Side-chain recognition between a nanobody and a bacterial ribonuclease HI family protein

Target, ribonuclease HI family protein: MITAYFDGGARSNPGPAGYGVYIVDDLGNVLAELHGSLGIATNNVAEYSGLIAALQWAIDHDVTALTVKGDSLLIIEQMRGNYKVKNEGLKPLHMKARLLVMQIGNVAFQHVPREQNKDADRLSNVGMDDNP

Starting nanobody, numbered sequentially rather than by an antibody scheme: QVQLQESGGGLVQAGGSLRLSCAASGRTISTLSMGWFRQAPGKEREFVAAVNWSGGSTYYADSVKGRFTISRDNAKNTVFLQMNSLKPEDTAVYYCAGTDLKEAIAAEILYDYWGKGTQVTVSS

A model of the two together, with the target as the first chain:
Amino acid sequence: MITAYFDGGARSNPGPAGYGVYIVDDLGNVLAELHGSLGIATNNVAEYSGLIAALQWAIDHDVTALTVKGDSLLIIEQMRGNYKVKNEGLKPLHMKARLLVMQIGNVAFQHVPREQNKDADRLSNVGMDDNP
Amino acid sequence: QVQLQESGGGLVQAGGSLRLSCAASGRTISTLSMGWFRQAPGKEREFVAAVNWSGGSTYYADSVKGRFTISRDNAKNTVFLQMNSLKPEDTAVYYCAGTDLKEAIAAEILYDYWGKGTQVTVSS
Repeated sequence: MITAYFDGGARSNPGPAGYGVYIVDDLGNVLAELHGSLGIATNNVAEYSGLIAALQWAIDHDVTALTVKGDSLLIIEQMRGNYKVKNEGLKPLHMKARLLVMQIGNVAFQHVPREQNKDADRLSNVGMDDNP
Repeated sequence: QVQLQESGGGLVQAGGSLRLSCAASGRTISTLSMGWFRQAPGKEREFVAAVNWSGGSTYYADSVKGRFTISRDNAKNTVFLQMNSLKPEDTAVYYCAGTDLKEAIAAEILYDYWGKGTQVTVSS
């Protein structure tokens, strides 16, 4: 089983933003550490960007079953279908994430506390600090 | 679905200027944010510049600030990159890209629509 942790943030909301992704297997091997810079964005845009990066990695590596974990209850429950996406700025990101999930096939979403998302958080800070 | 085609690349002396164009077809770009990325030989593709859907907001990589200007003409369905004071380190394949987001975004992963690229070579 492959598990992807995602996070994102901004140095103001909005502000210099970035995302982080930490991917592991059942044996504890670290399969990937991803990060990226967004320029000026909101926290929620950054969080969705981390989610999208995790899903794209799975597609690029022919992964067909993935557990995705994040500390944003909003985004996890939007992806599970339990929360409506009302924010117009987030709708394109949500749609893109849904299309990637459909392409992968078997994706499970799980909310985790911040204390259990520290590697993705660290990587998101790298992304925020690397803004051009 | 939108198709993007870059043009205007070529060989130029250091200190010179080039203007790249990105013509879009299949869909209007009026609802898209647009960007330019570049990839030098042996390097990963990097962000250059972005412009939001309306043209009201732009964002530039530090390495090109003050030298490059991104602009858009929604009526002509075209995005431009004016490159001045060119340096040998600007040598790269330049890609036009688009996203359904409304914001000027630097992250490559959020761009879904990509051109084939145009070569820019800056000689010393």

Every structure and binding outcome here was predicted, and none was measured.

Trial 1. Scoring of Tyr59Met + Glu103Asp + Leu110Tyr placed its predicted binding far below that of the starting design, which remained the reference. The binder's Tyr59, in CDR2, had rested against target Gly39, Ile40 and Pro132. In CDR3, Leu110 had met the target's helical Ser49, while Glu103 only grazed target Val45. The mutant had no reliable pose, so the loss could not be traced to any one change.

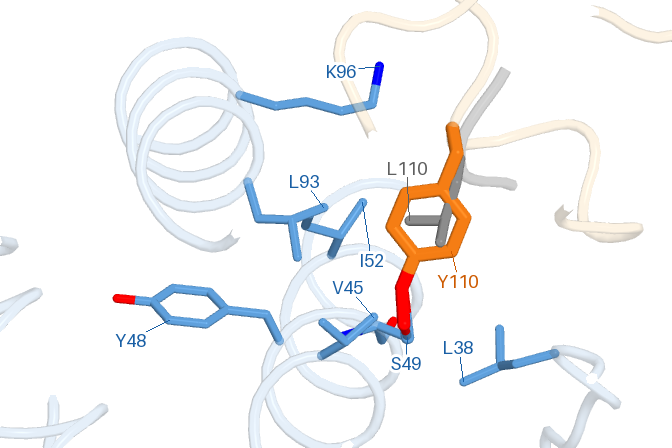
Leu110Tyr near target Ser49, Ile52 and Leu93, with the old side chain gray, the new one orange and target residues blue. These views use one predicted model apiece and draw its polar contacts as dashes; only those that persist from model to model count as bonds in the text.

Trial 2. Asp100Glu + Glu108Arg, both in CDR3, counted as a gain in predicted binding and became the reference. Asp100 had scarcely reached target Pro92, whereas glutamate, one methylene longer, lay against it. Neither residue at binder position 108 made a lasting contact. The extra reach may have helped, but the charge reversal could also have contributed.

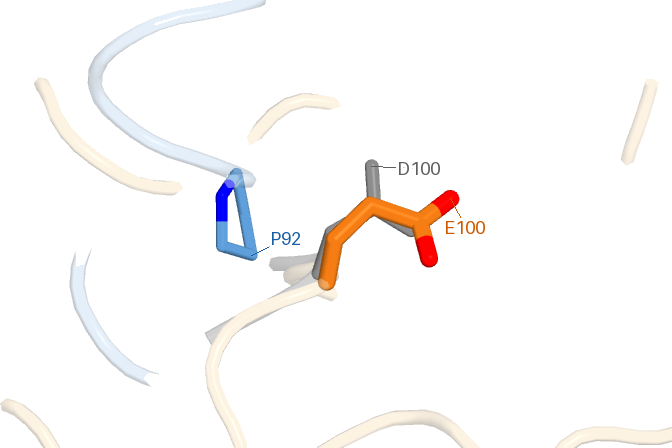
Asp100Glu beside target Pro92.

Trial 3. On this prediction, Tyr59Leu + Glu100Tyr + Tyr111Phe would have made binding much weaker. The mutations removed the aromatic ring facing target Gly39, Ile40 and Pro132, placed a ring by target Pro92, and took the hydroxyl from a CDR3 residue that only brushed target Lys96. No dependable complex emerged to separate these effects.

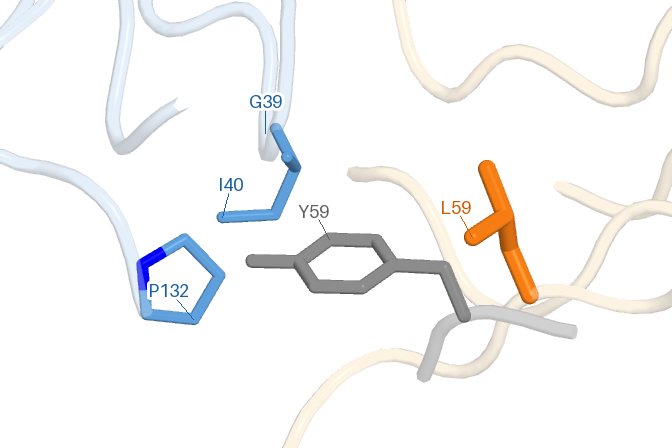
Tyr59Leu beside target Gly39, Ile40 and Pro132.

Trial 4. Scoring of Glu100Trp + Leu101Thr + Ala106Met put its predicted binding above the reference, which it replaced. Trp100 kept the contact with target Pro92, offering a broad ring to the proline, while Thr101 largely withdrew from target Leu93. Met106 exchanged alanine's packing and backbone hydrogen bond with target Leu38 for contacts with Gly39 and Pro132, both of which binder Tyr59 lost. Binder Glu103 now lay against target Ala41 and hydrogen-bonded to Thr42, including its backbone. These polar contacts may have outweighed the losses.

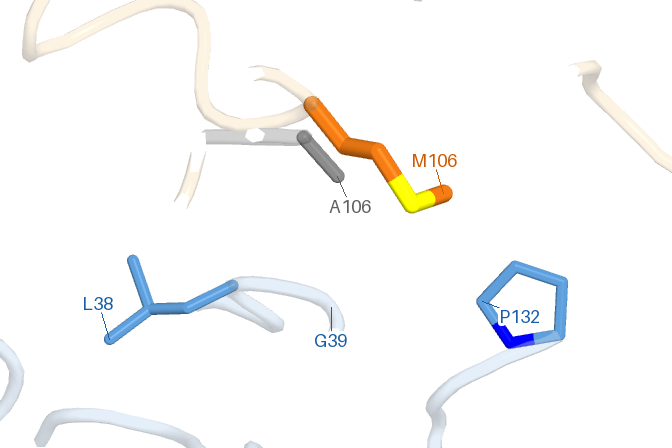
Ala106Met among target Leu38, Gly39 and Pro132.

Trial 5. Trp100Val + Glu103Ser + Met106Val counted as a heavy loss in modelled binding. All three side chains became shorter, and the mutant could not be placed with confidence. Serine probably lacked the reach for glutamate's hydrogen bonds to target Thr42, but the contacts with target Pro92, Gly39 and Pro132 were also at stake.

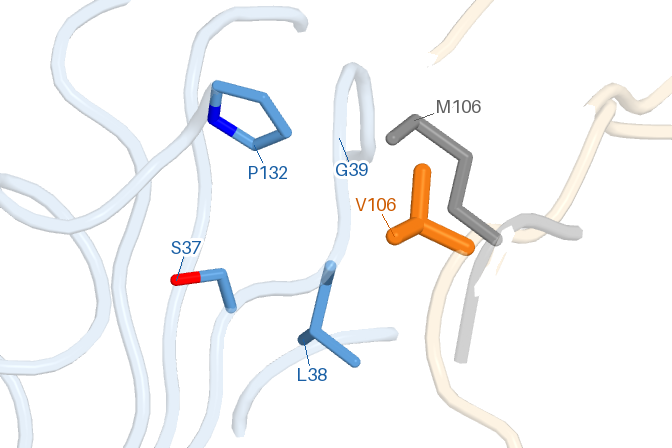
Met106Val near target Leu38, Gly39 and Pro132.

Trial 6. By prediction, Thr28Ser + Thr101Phe + Met106Ala strengthened binding, and this design became the reference. Where Thr101 had only skimmed target Leu93, Phe101 covered both Val45 and Leu93, a hydrophobic pair suited to an aromatic ring. Ala106 recovered the backbone hydrogen bond with target Leu38, perhaps because its small side chain let the main chains approach. Binder Tyr59 gained packing on target Gly39 and Ile40, and framework Phe47 on Pro132. In exchange, binder Trp100 left Pro92, and Glu103 lost Ala41 and its bond to the Thr42 backbone. Position 28, in CDR1, had no persistent contact before or after.

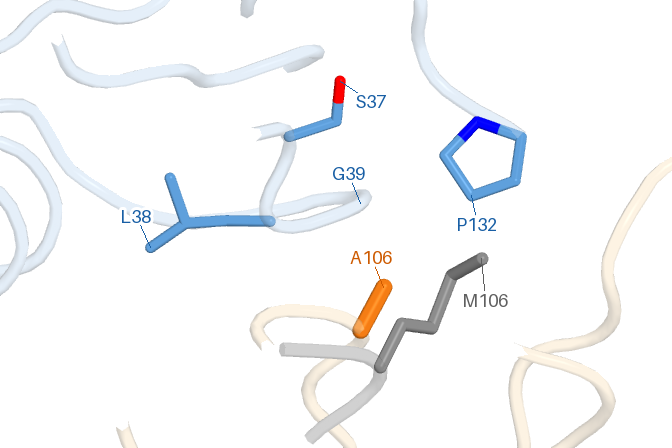
Met106Ala beside target Ser37, Leu38, Gly39 and Pro132.

Trial 7. Scoring of Tyr59Gln + Ala107Val + Ile109Asn placed its predicted binding far below the reference. In CDR3, Ile109 had nestled among target Tyr19, Ile52, Ala53 and Gln56, a largely nonpolar site where an amide would probably be costly to bury. Valine added bulk where Ala107 met target Leu38, and glutamine removed the ring at binder position 59. Without a credible pose, these explanations remained conjectures.

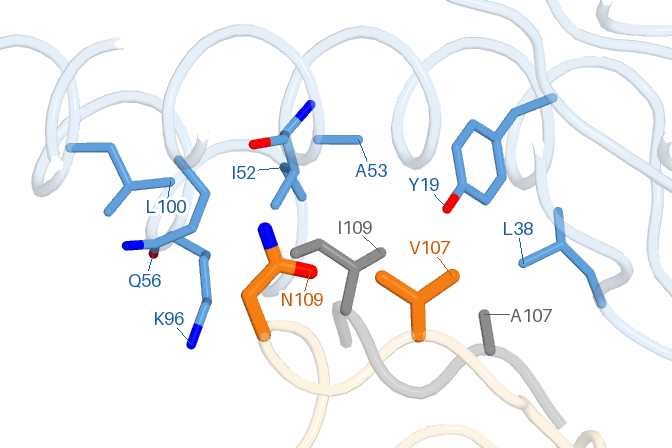
Ile109Asn and Ala107Val near target Tyr19, Leu38, Ile52, Ala53 and Gln56.

Trial 8. Tyr59Arg + Phe101Ile counted as a large setback for predicted binding and gave no trustworthy pose. Arginine put a flexible, charged chain where tyrosine had lain over target Gly39 and Ile40. Isoleucine remained hydrophobic but may have been too short to span target Val45 and Leu93.

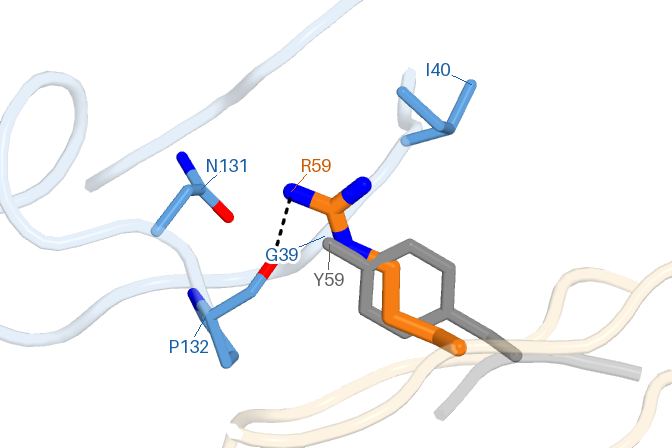
Tyr59Arg near target Gly39, Ile40 and Pro132.

Trial 9. On this prediction, Phe101Ser + Ala106Ile + Leu110Phe would have weakened binding greatly. Ser101 lost target Val45 and hardly reached Leu93. Ile106 spread across target Ser37, Leu38, Gly39 and Pro132 but lacked the backbone hydrogen bond, and Phe110 added Ile52 to leucine's contacts with Ser49 and Leu93. Binder Tyr59 and Phe47 lost their packing. New contacts, including some from neighboring CDR3 residues, apparently did not compensate for those displaced.

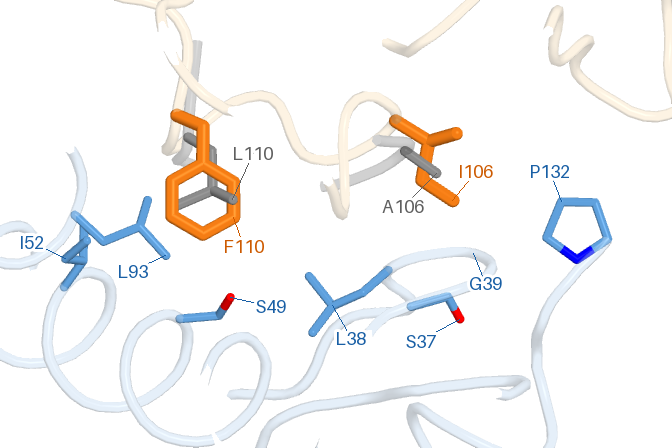
Leu110Phe and Ala106Ile near target Leu38, Gly39, Ser49, Ile52, Leu93 and Pro132.

Trial 10. Scoring of Phe101Leu + Asp112Asn left its predicted binding well short of the reference, by a large margin. Leu101 retained target Leu93 but not Val45. In CDR3, Asp112 had formed a salt bridge with target Lys96, which the similarly sized but neutral asparagine barely approached. Binder Ile105 also lost target Leu38, while Trp100 gained Lys96 and Tyr59 gained Pro132. Both the missing charge and the reduced hydrophobic cover were plausible causes.

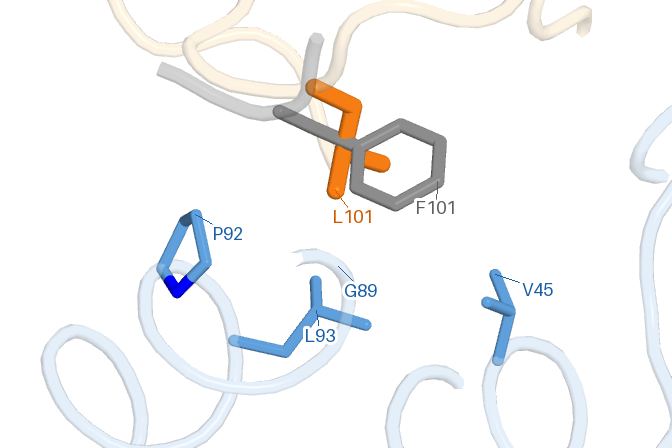
Phe101Leu near target Val45 and Leu93.

Trial 11. Ile105Tyr + Ala107Phe + Leu110Tyr counted as a severe loss in computed binding. Binder Ile105 and Ala107 had both leaned on target Leu38, and Leu110 on Ser49 and Leu93. Three aromatic rings may have crowded this stretch of CDR3, although no reliable structure was available to show it.

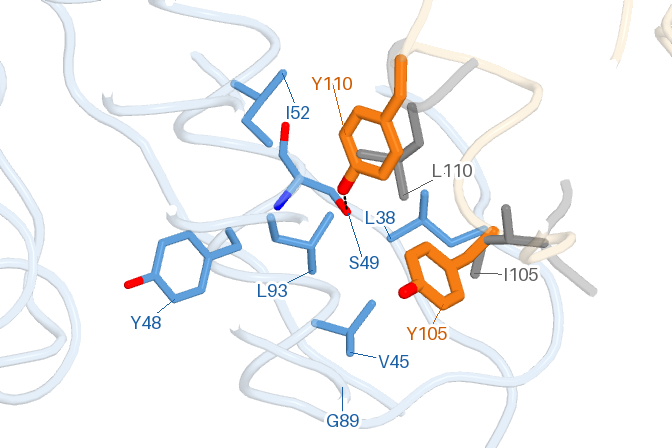
Leu110Tyr and Ile105Tyr near target Leu38, Val45, Ser49 and Leu93.

Trial 12. By prediction, Ile105Tyr + Asp112Tyr made binding much weaker, and its pose was unresolved. Tyrosine at 112 could not supply the negative charge that had paired with target Lys96. At 105, it introduced a longer, more polar side chain where isoleucine had fitted against target Leu38.

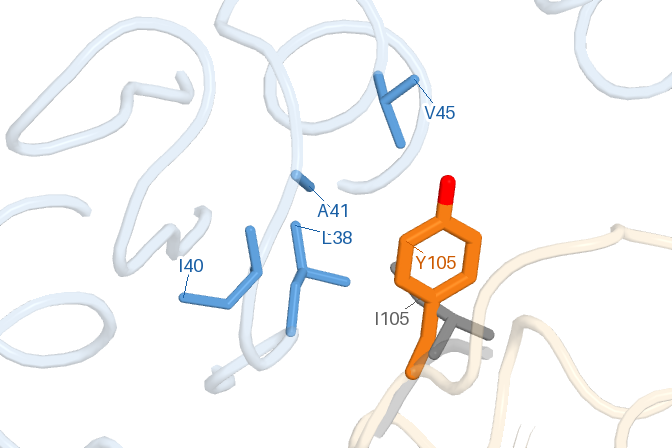
Ile105Tyr near target Leu38, Ile40, Ala41 and Val45.

Trial 13. Scoring of Tyr59Phe + Ile105Val placed its predicted binding far beneath the reference. Phe59 kept target Gly39 but traded Ile40 for Pro132, and Val105, one carbon smaller, nearly lost Leu38. Binder Asp62 lost its packing on Pro132, while Ala107 gained a backbone hydrogen bond with target Ser37. These modest shifts did not fully explain so large a decline.

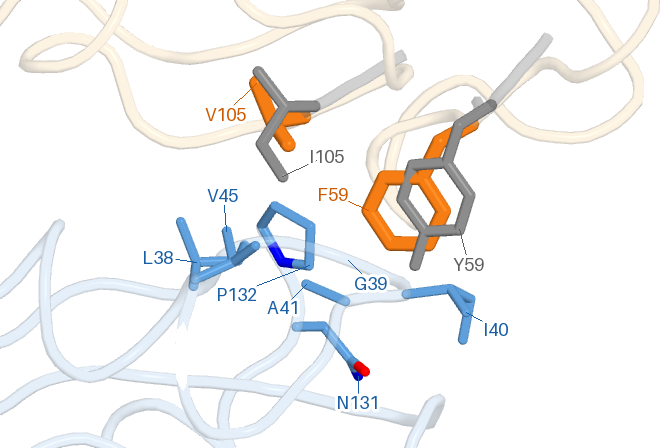
Tyr59Phe and Ile105Val near target Leu38, Gly39, Ile40 and Pro132.

Trial 14. Phe101Ser + Leu110Ile + Asp112Glu counted as a major loss in predicted binding, with no convincing pose. Serine removed the ring over target Val45 and Leu93. The other mutations preserved chemistry but altered geometry, moving a branch point near target Ser49 and lengthening the partner of Lys96. Their separate effects remained unknown.

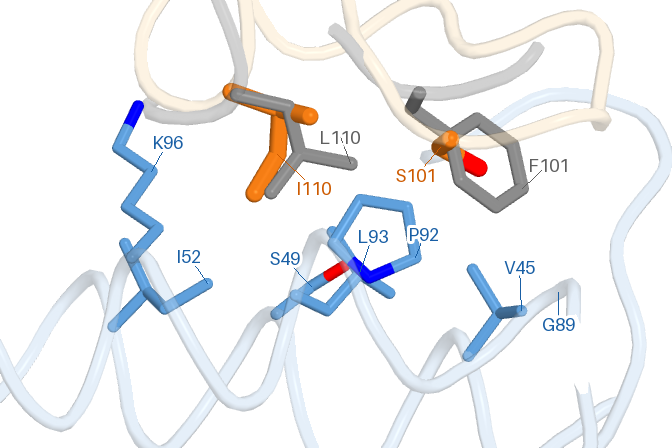
Leu110Ile and Phe101Ser near target Val45, Ser49, Leu93 and Lys96.

Trial 15. On this prediction, Phe101Ala + Ile105Tyr + Leu110Met would have left binding far weaker. Phe101 and Leu110 had shared target Leu93, so shrinking one and making the other more flexible may have loosened that cluster. Tyrosine again replaced the isoleucine facing target Leu38. The mutant's placement was too uncertain to apportion the loss.

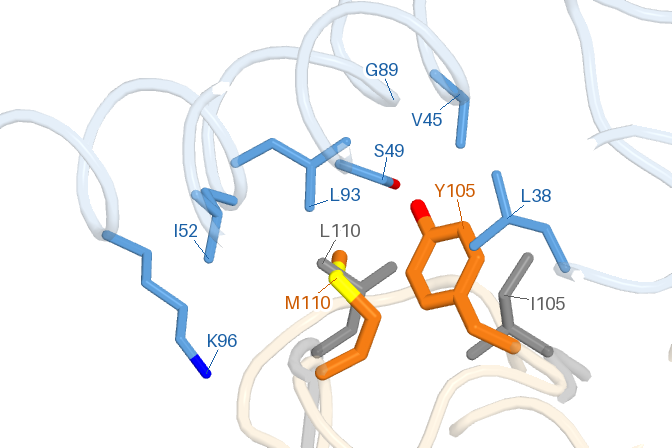
Leu110Met and Ile105Tyr near target Leu38, Val45, Ser49 and Leu93.

The best design was that of trial 6, which carried Thr28Ser + Asp100Trp + Leu101Phe + Glu108Arg relative to the start. Its interface was modelled with confidence, and its predicted binding was far better than that of the starting nanobody.

Final nanobody: QVQLQESGGGLVQAGGSLRLSCAASGRSISTLSMGWFRQAPGKEREFVAAVNWSGGSTYYADSVKGRFTISRDNAKNTVFLQMNSLKPEDTAVYYCAGTWFKEAIAARILYDYWGKGTQVTVSS

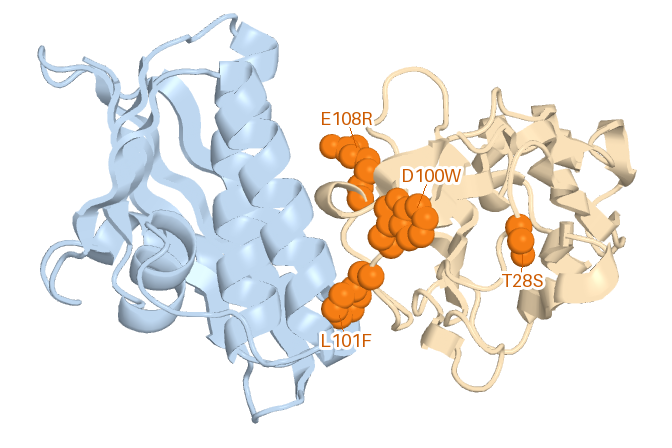
The whole final complex, with the target pale blue, the binder pale orange and side chains that differ from the start as orange spheres.

The predictions favored a closely fitted, mostly hydrophobic CDR3. Against the target's helices, they preferred binder Phe101 across Val45 and Leu93, Ile109 among Tyr19, Ile52, Ala53 and Gln56, Leu110 against Ser49 and Leu93, and a negative Asp112 opposite Lys96. At the target's strand residue Leu38, they favored Ile105 with small alanines at 106 and 107, Ala106 forming a backbone hydrogen bond. Outside CDR3, binder Tyr59 covered target Gly39 and Ile40, while framework Phe47, Ala61 and Asp62 gathered around target Pro132, Asp62 adding a backbone hydrogen bond.

Because mutations always came in groups, each preference was an inference. The predictions argued against replacing Tyr59, Ile105 or Asp112, shrinking Phe101 in the final setting, making position 109 polar, or enlarging positions 107 and 110. Position 106 accommodated methionine in one improved design, but only alanine kept its backbone bond to the target.